# Shaping a minibinder against an AraC family transcriptional regulator

We begin with a three-helix minibinder of 79 residues, modelled against an AraC family transcriptional regulator. Its second helix lies across the target, with the other two contributing from either side.

The target: MAYKLKEVTMRTNNSNEGIKMISEMWEDIASGKLPLLFDSEHIFQQGISPISKYSNYSSDENGDYDLTMMSVSADFFQEMDIKVSKGLYKKYDEKDENGEIGACTRKAWEKVWHEQKIGDIKRTFTEDYESTVPGKYTKDGKPHCYLYIAIK

The starting design: SIRKEAIRIMDEALKRRREVIDGADNKELKRDGTNALKMLVSAYADASGEPNEESLKIAKEFAREFYKALDKLVEAAKQ

Modelled complex:
Amino acid sequence: MAYKLKEVTMRTNNSNEGIKMISEMWEDIASGKLPLLFDSEHIFQQGISPISKYSNYSSDENGDYDLTMMSVSADFFQEMDIKVSKGLYKKYDEKDENGEIGACTRKAWEKVWHEQKIGDIKRTFTEDYESTVPGKYTKDGKPHCYLYIAIK
Amino acid sequence: SIRKEAIRIMDEALKRRREVIDGADNKELKRDGTNALKMLVSAYADASGEPNEESLKIAKEFAREFYKALDKLVEAAKQ
Repeated sequence: MAYKLKEVTMRTNNSNEGIKMISEMWEDIASGKLPLLFDSEHIFQQGISPISKYSNYSSDENGDYDLTMMSVSADFFQEMDIKVSKGLYKKYDEKDENGEIGACTRKAWEKVWHEQKIGDIKRTFTEDYESTVPGKYTKDGKPHCYLYIAIK
Repeated sequence: SIRKEAIRIMDEALKRRREVIDGADNKELKRDGTNALKMLVSAYADASGEPNEESLKIAKEFAREFYKALDKLVEAAKQ
């Protein structure tokens, strides 16, 4: 796909240690030490967005998985919307109410896990995508988290 | 320079985030703090593509919003 520019993959999980690994990787991205979006000189390629891909699950969200942090062009979102329209993915959209930046991502995943638990969706555990979007680029001016969850 | 100031803004934000979360044995605080950082990185990368006075102003605004989010996370973790 022409939308993917750079990527870094790690094997992790949702334990305390796994979350620590994820946190440390995002710090390296933020500082430019890991040049996903910009380098340590803060040189940046315009028109790209960071995406988290969850894949290669050993079981479900309670097991090990690959986390791929990738930079993508706008074509990624167009392709995913097509897959949603075909019923291959369910799109979740949660916003940060009252300026609670970061809470929308937790809320989005909690909704996925709830719907999974009650049988409203059946996940394939193949590839799932997470996008965090600042309010500048959203219709309502609030930050959003979009999840694209692979379903059957 | 404008670029040096943008680097300083990001470095200070990372330092403050570490001060908030490094001593915590709180999984939820670490997770929410990482999600806030994802949002800051996305906003900062967009604003800093061509360092100039406008992009620097935007970066400062996002840093202030990030600090407010960290304060809210700390307060939520105490409850």

Along helix 2, binder Asp32, Lys38 and Asp46 form salt bridges with target Arg106, Glu130 and Lys136, respectively, while binder Leu37 and Val41 rest against target Trp26.

All structures here are predicted, and each edit's effect is inferred from a computed assessment of the interface, with nothing measured. We compare every candidate with the working design, meaning the best so far.

## 1. Ser42His and Phe62Tyr

Together, Ser42His and Phe62Tyr are predicted to strengthen binding. Both original residues touch target Pro134. The histidine adds target Pro50 and a hydrogen bond to the Thr132 backbone. On helix 3, the tyrosine adds target Ile101 and Pro143 and bonds to the Gly135 backbone. Polar rings seem to suit this surface, though we cannot divide the credit. Both edits enter the working design.

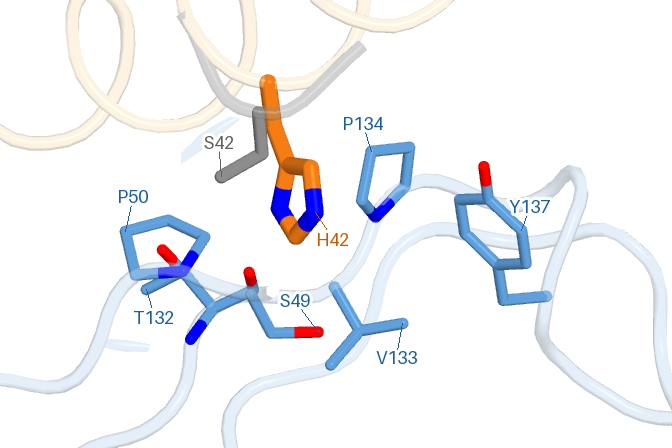
Ser42His, with the old side chain gray, the new one orange, and target residues including Pro50, Thr132 and Pro134 blue. Each close-up shows one of several predicted models, with close polar atoms joined by dashes; only those that persist from model to model count as bonds in the text.

## 2. Leu14Tyr and Leu37Tyr

With Leu14Tyr and Leu37Tyr, computed binding holds about steady. Binder Tyr37 gains a hydrogen bond to target Glu27, while position 14 on helix 1 loses target Ala30 and Ser31. Gain and loss may cancel, and we keep neither edit.

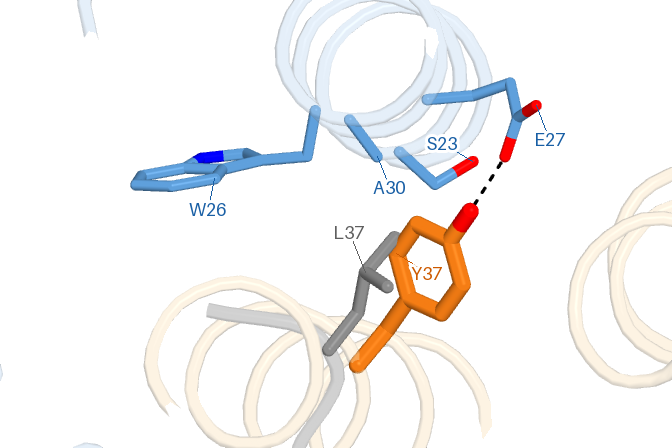
Leu37Tyr beside target Trp26 and Glu27.

## 3. Arg18Glu and Ala36Ile

Arg18Glu with Ala36Ile is predicted to be severely damaging. Beforehand, binder Arg18 grazes target Glu27, and binder Ala36 meets target Ile101. Charge repulsion or crowding could be responsible, but this candidate cannot be placed reliably, so there are no new contacts to read.

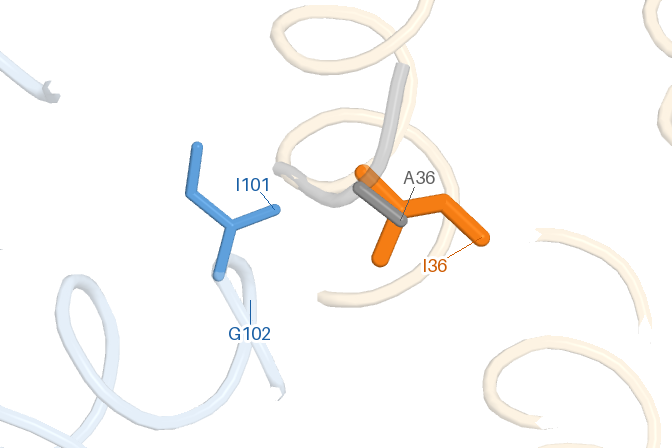
Ala36Ile beside target Ile101 and Gly102.

## 4. Lys38Ile and Glu65Asp

Combining Lys38Ile and Glu65Asp sends computed binding sharply down. Isoleucine cannot replace lysine's salt bridge to target Glu130, and aspartate shortens a side chain that touched target Gly99 and Ile101. The binder's placement is again uncertain, leaving either explanation tentative.

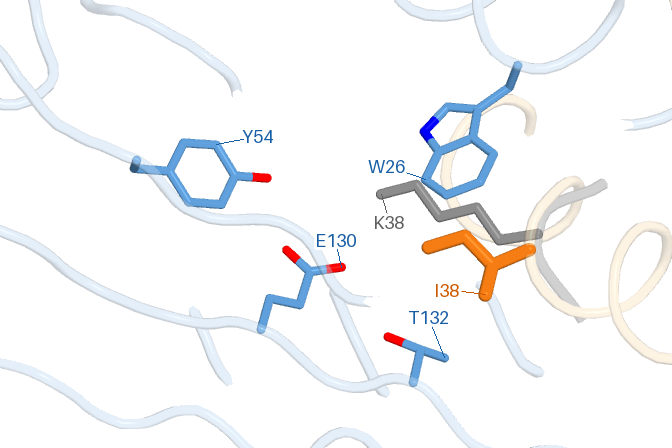
Lys38Ile near target Trp26, Glu130 and Thr132.

## 5. Lys30Leu and Arg31Met

Lys30Leu and Arg31Met are predicted to strengthen binding greatly. Early in helix 2, the lysine only brushed target Ile19, whereas leucine lies against target Asn16 and Lys20. Methionine keeps arginine's contact with target Ile19 and adds Arg106 and Trp113. The pair plausibly helps by adding nonpolar packing and removing positive charges near basic target residues. We carry both forward.

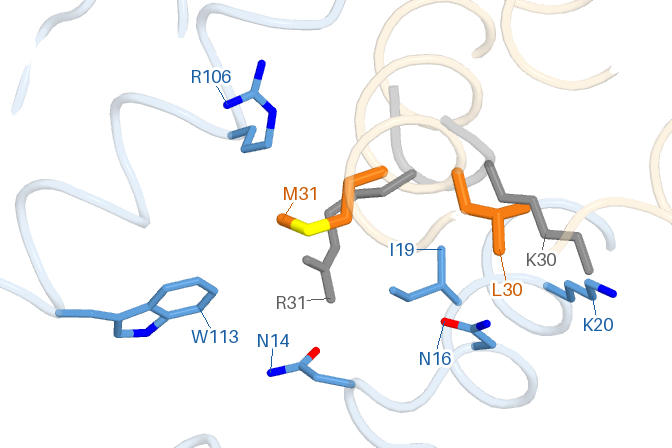
Lys30Leu and Arg31Met among target Asn16, Ile19, Lys20, Arg106 and Trp113.

## 6. Arg18Lys

Arg18Lys is predicted to be tolerated, with little change. Either side chain reaches from helix 1 to form a salt bridge with target Glu27, suggesting that the two positive groups are interchangeable here. The working design retains arginine.

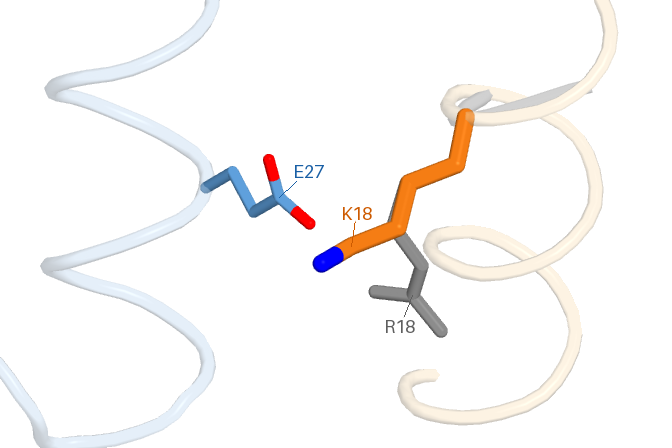
Arg18Lys facing target Glu27.

## 7. Lys27Gln

After Lys27Gln, computed binding goes down. At the start of helix 2, glutamine preserves the hydrogen bond to the target's Asn14 backbone and the contact with Ile19, but loses Ser15. Lysine's reach or charge may matter, and it stays.

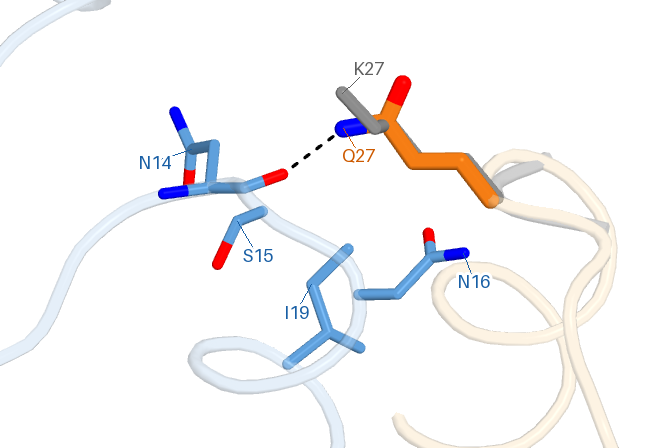
Lys27Gln near target Asn14, Ser15 and Ile19.

## 8. Lys38Tyr and Val41Met

Pairing Lys38Tyr with Val41Met is predicted to weaken binding considerably. Tyrosine still touches target Thr132 but gives up Trp26 and the Glu130 salt bridge. Methionine gains target Leu37. The missing charge pair is a likely cost, although extra bulk in the middle of helix 2 may contribute.

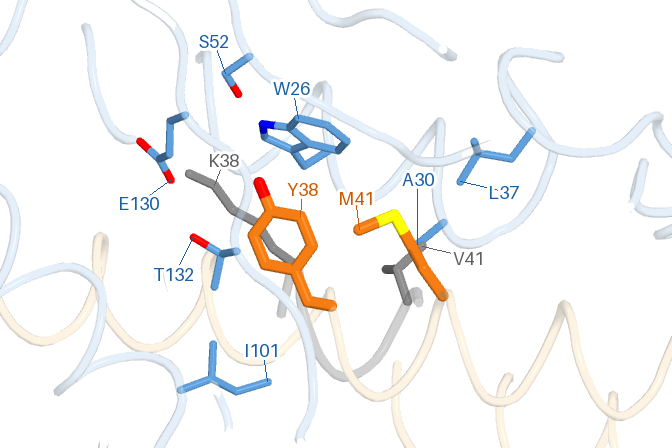
Lys38Tyr and Val41Met with target Trp26, Leu37, Glu130 and Thr132.

## 9. Lys27Pro and His42Phe

Lys27Pro plus His42Phe lowers computed binding. Proline touches target Asn16 but loses lysine's contacts with target Asn14, Ser15 and Ile19. Phenylalanine meets the same target residues as histidine: Pro50, Pro134 and Tyr137. That points toward the proline, without isolating it.

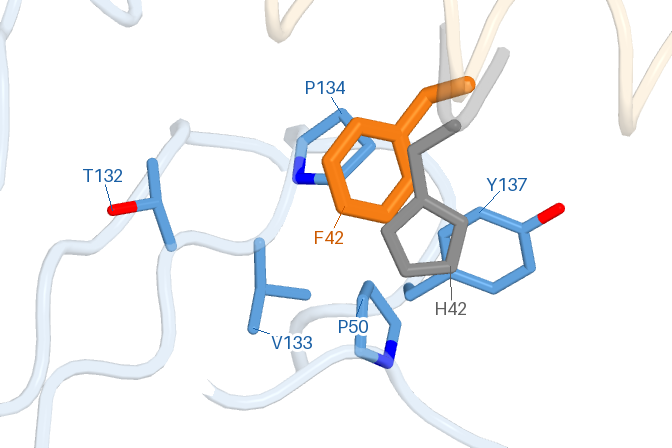
His42Phe against target Pro50, Pro134 and Tyr137.

## 10. Asp32Gln

On its own, Asp32Gln is predicted to be highly damaging. Aspartate fits against target Gly102 and Ala103 and forms a salt bridge with Arg106. The longer, neutral glutamine merely touches that arginine. This site appears to want a short, negatively charged side chain.

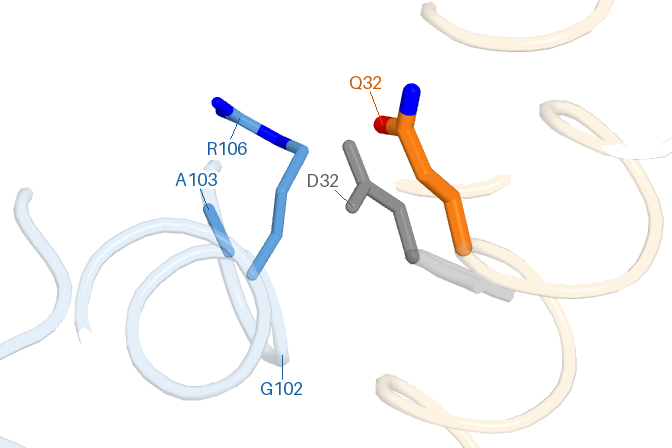
Asp32Gln beside target Gly102, Ala103 and Arg106.

## 11. Ser48Met

With Ser48Met, computed binding goes up. Near the end of helix 2, serine's hydrogen bond to the backbone of target His42 gives way to methionine's packing against target Phe38. Covering that aromatic side chain seems worth more than the polar contact. Methionine joins the working design.

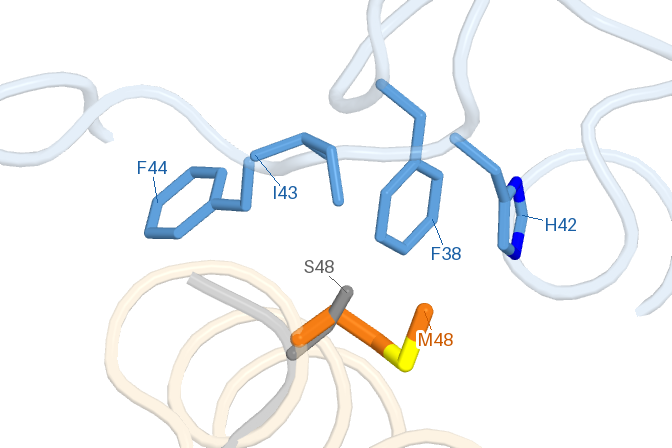
Ser48Met near target Phe38 and His42.

## 12. Thr34Val and Gly49Tyr

Thr34Val and Gly49Tyr together are predicted to weaken binding. Valine keeps target Ser23 but loses Ile22. Where glycine made little contact, tyrosine lies against target Phe44 and hydrogen-bonds to Gln46. Those additions may not repay the loss of threonine's hydroxyl or of glycine's flexibility at the helix end.

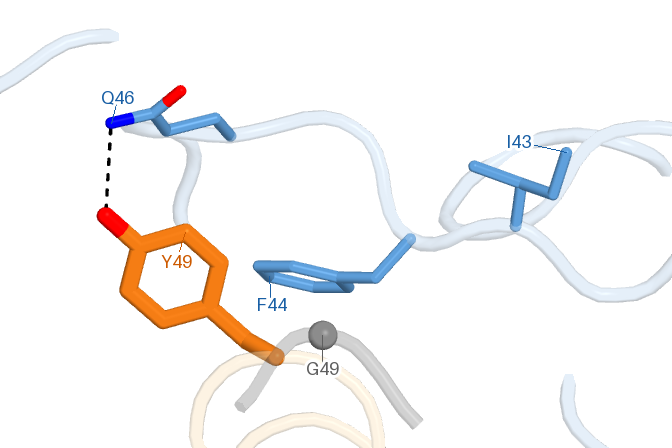
Gly49Tyr beside target Ile43, Phe44 and Gln46.

## 13. Val41Phe

Val41Phe brings computed binding down. Valine touches target Trp26 and Ala30, and phenylalanine adds target Ile29, Leu37 and Phe38, so the local contacts do not explain the decline. Farther away, binder Ile21 and Asp22 lose contacts with target Lys20, perhaps because the ring shifts how the binder sits.

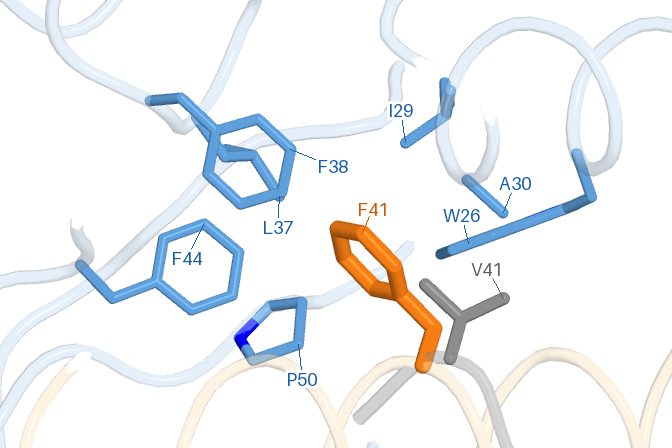
Val41Phe among target Trp26, Ile29, Ala30, Leu37 and Phe38.

## 14. Asp32Asn and Lys38Gly

For Asp32Asn with Lys38Gly, computed binding falls steeply. The salt bridges to target Arg106 and Glu130 both vanish, and the new residues only skim the surface. Glycine may also loosen helix 2, though we cannot separate these costs.

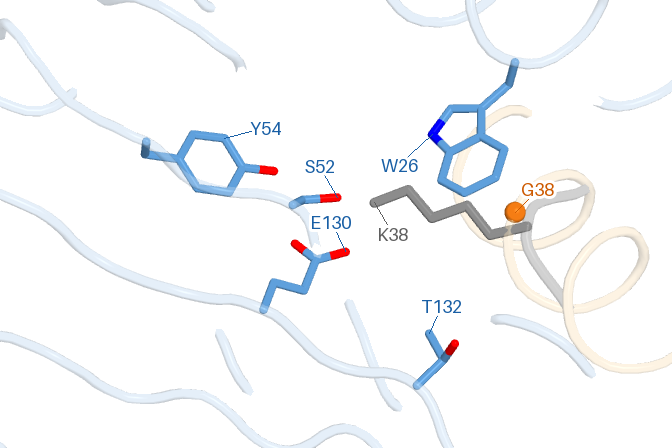
Lys38Gly near target Trp26, Glu130 and Thr132.

## 15. Thr34Val and Met48Phe

The candidate carrying Thr34Val and Met48Phe has lower computed binding. Valine again loses target Ile22, while the rigid phenylalanine meets target His42 in place of Phe38. Both candidates with this valine decline, which casts suspicion on it, but each includes a second edit.

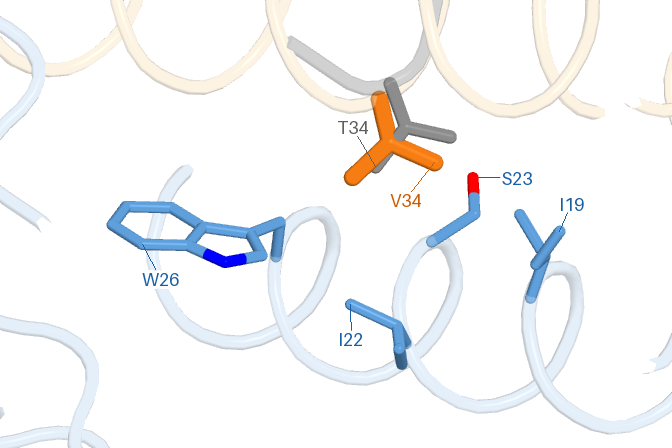
Thr34Val beside target Ile22 and Ser23.

## 16. Lys38Thr

Lys38Thr alone is predicted to be damaging. Threonine keeps contact with target Trp26 and Thr132, even hydrogen-bonding to the tryptophan, but has no salt bridge to target Glu130. This is our cleanest suggestion that lysine's charge and length matter.

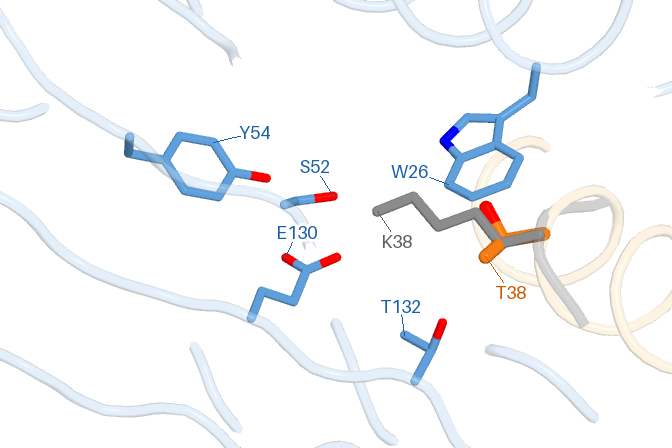
Lys38Thr with target Trp26, Glu130 and Thr132.

## 17. Leu30Arg and Tyr62Trp

Leu30Arg with Tyr62Trp is predicted to weaken binding greatly. Arginine loses leucine's close packing against target Asn16 and Lys20, and may be repelled by the latter. Tryptophan retains target Ile101 and Pro143 but loses Pro134 and the bond to the Gly135 backbone. Either edit could be costly.

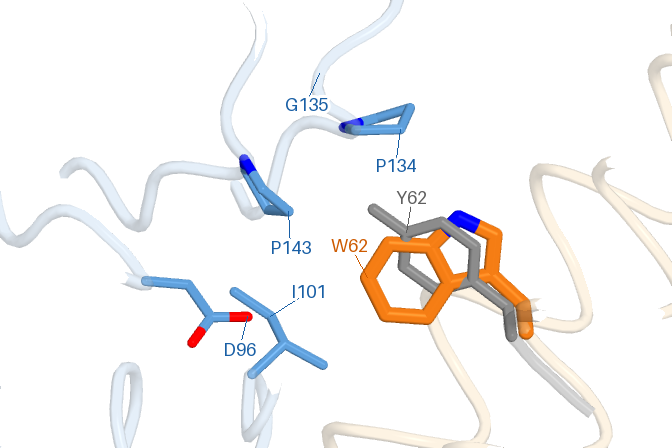
Tyr62Trp near target Ile101, Pro134, Gly135 and Pro143.

## 18. Val41Leu and Glu50Gln

With Val41Leu and Glu50Gln, computed binding goes far down. Leucine adds contact with target Leu37. In the loop after helix 2, glutamine still touches target Gln46 but loses glutamate's salt bridge to target Lys136. Lost charge, added bulk or both may be responsible, and neither edit is kept.

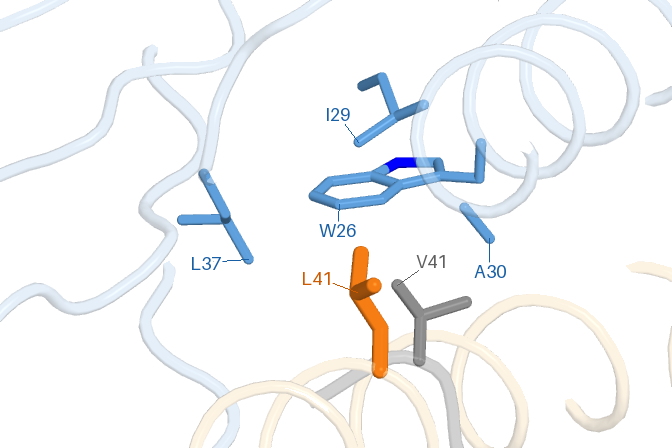
Val41Leu against target Trp26, Ala30 and Leu37.

## What this target wants

The best design combines Lys30Leu, Arg31Met, Ser42His, Ser48Met and Phe62Tyr. Its interface is confidently modelled, and its predicted binding is far stronger than the starting design's.

Its sequence: SIRKEAIRIMDEALKRRREVIDGADNKELLMDGTNALKMLVHAYADAMGEPNEESLKIAKEYAREFYKALDKLVEAAKQ

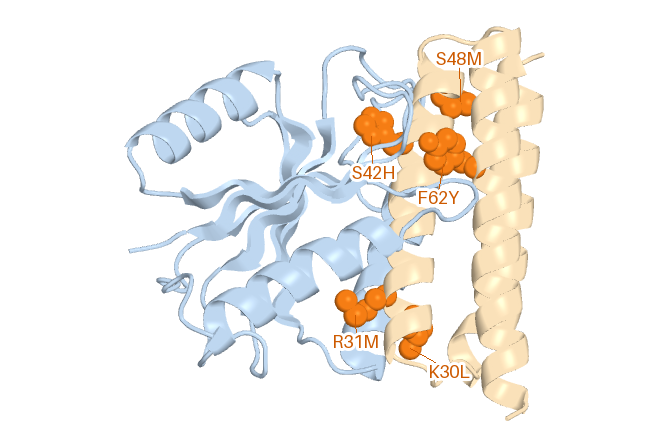
The final complex, with the target pale blue, the binder pale orange, and side chains that differ from the start as orange spheres.

The predictions favor a binder anchored by complementary charges on helix 2: a short acid at position 32 for target Arg106, and lysine at 38 for target Glu130. They also support keeping binder Lys27 and, less certainly, Thr34 and Glu50.

Around these anchors, they favor nonpolar packing from binder Leu30 and Met31 near target Lys20 and Trp113, and from binder Met48 against target Phe38. Binder His42 and Tyr62, favored as a pair, supply polar rings around target Pro134.

They argue against neutralizing the anchors or restoring positive charge at positions 30 and 31. They also discourage enlarging binder Val41: every candidate with a larger residue there, alone or paired, touches more of the target at that position and still has weaker predicted binding.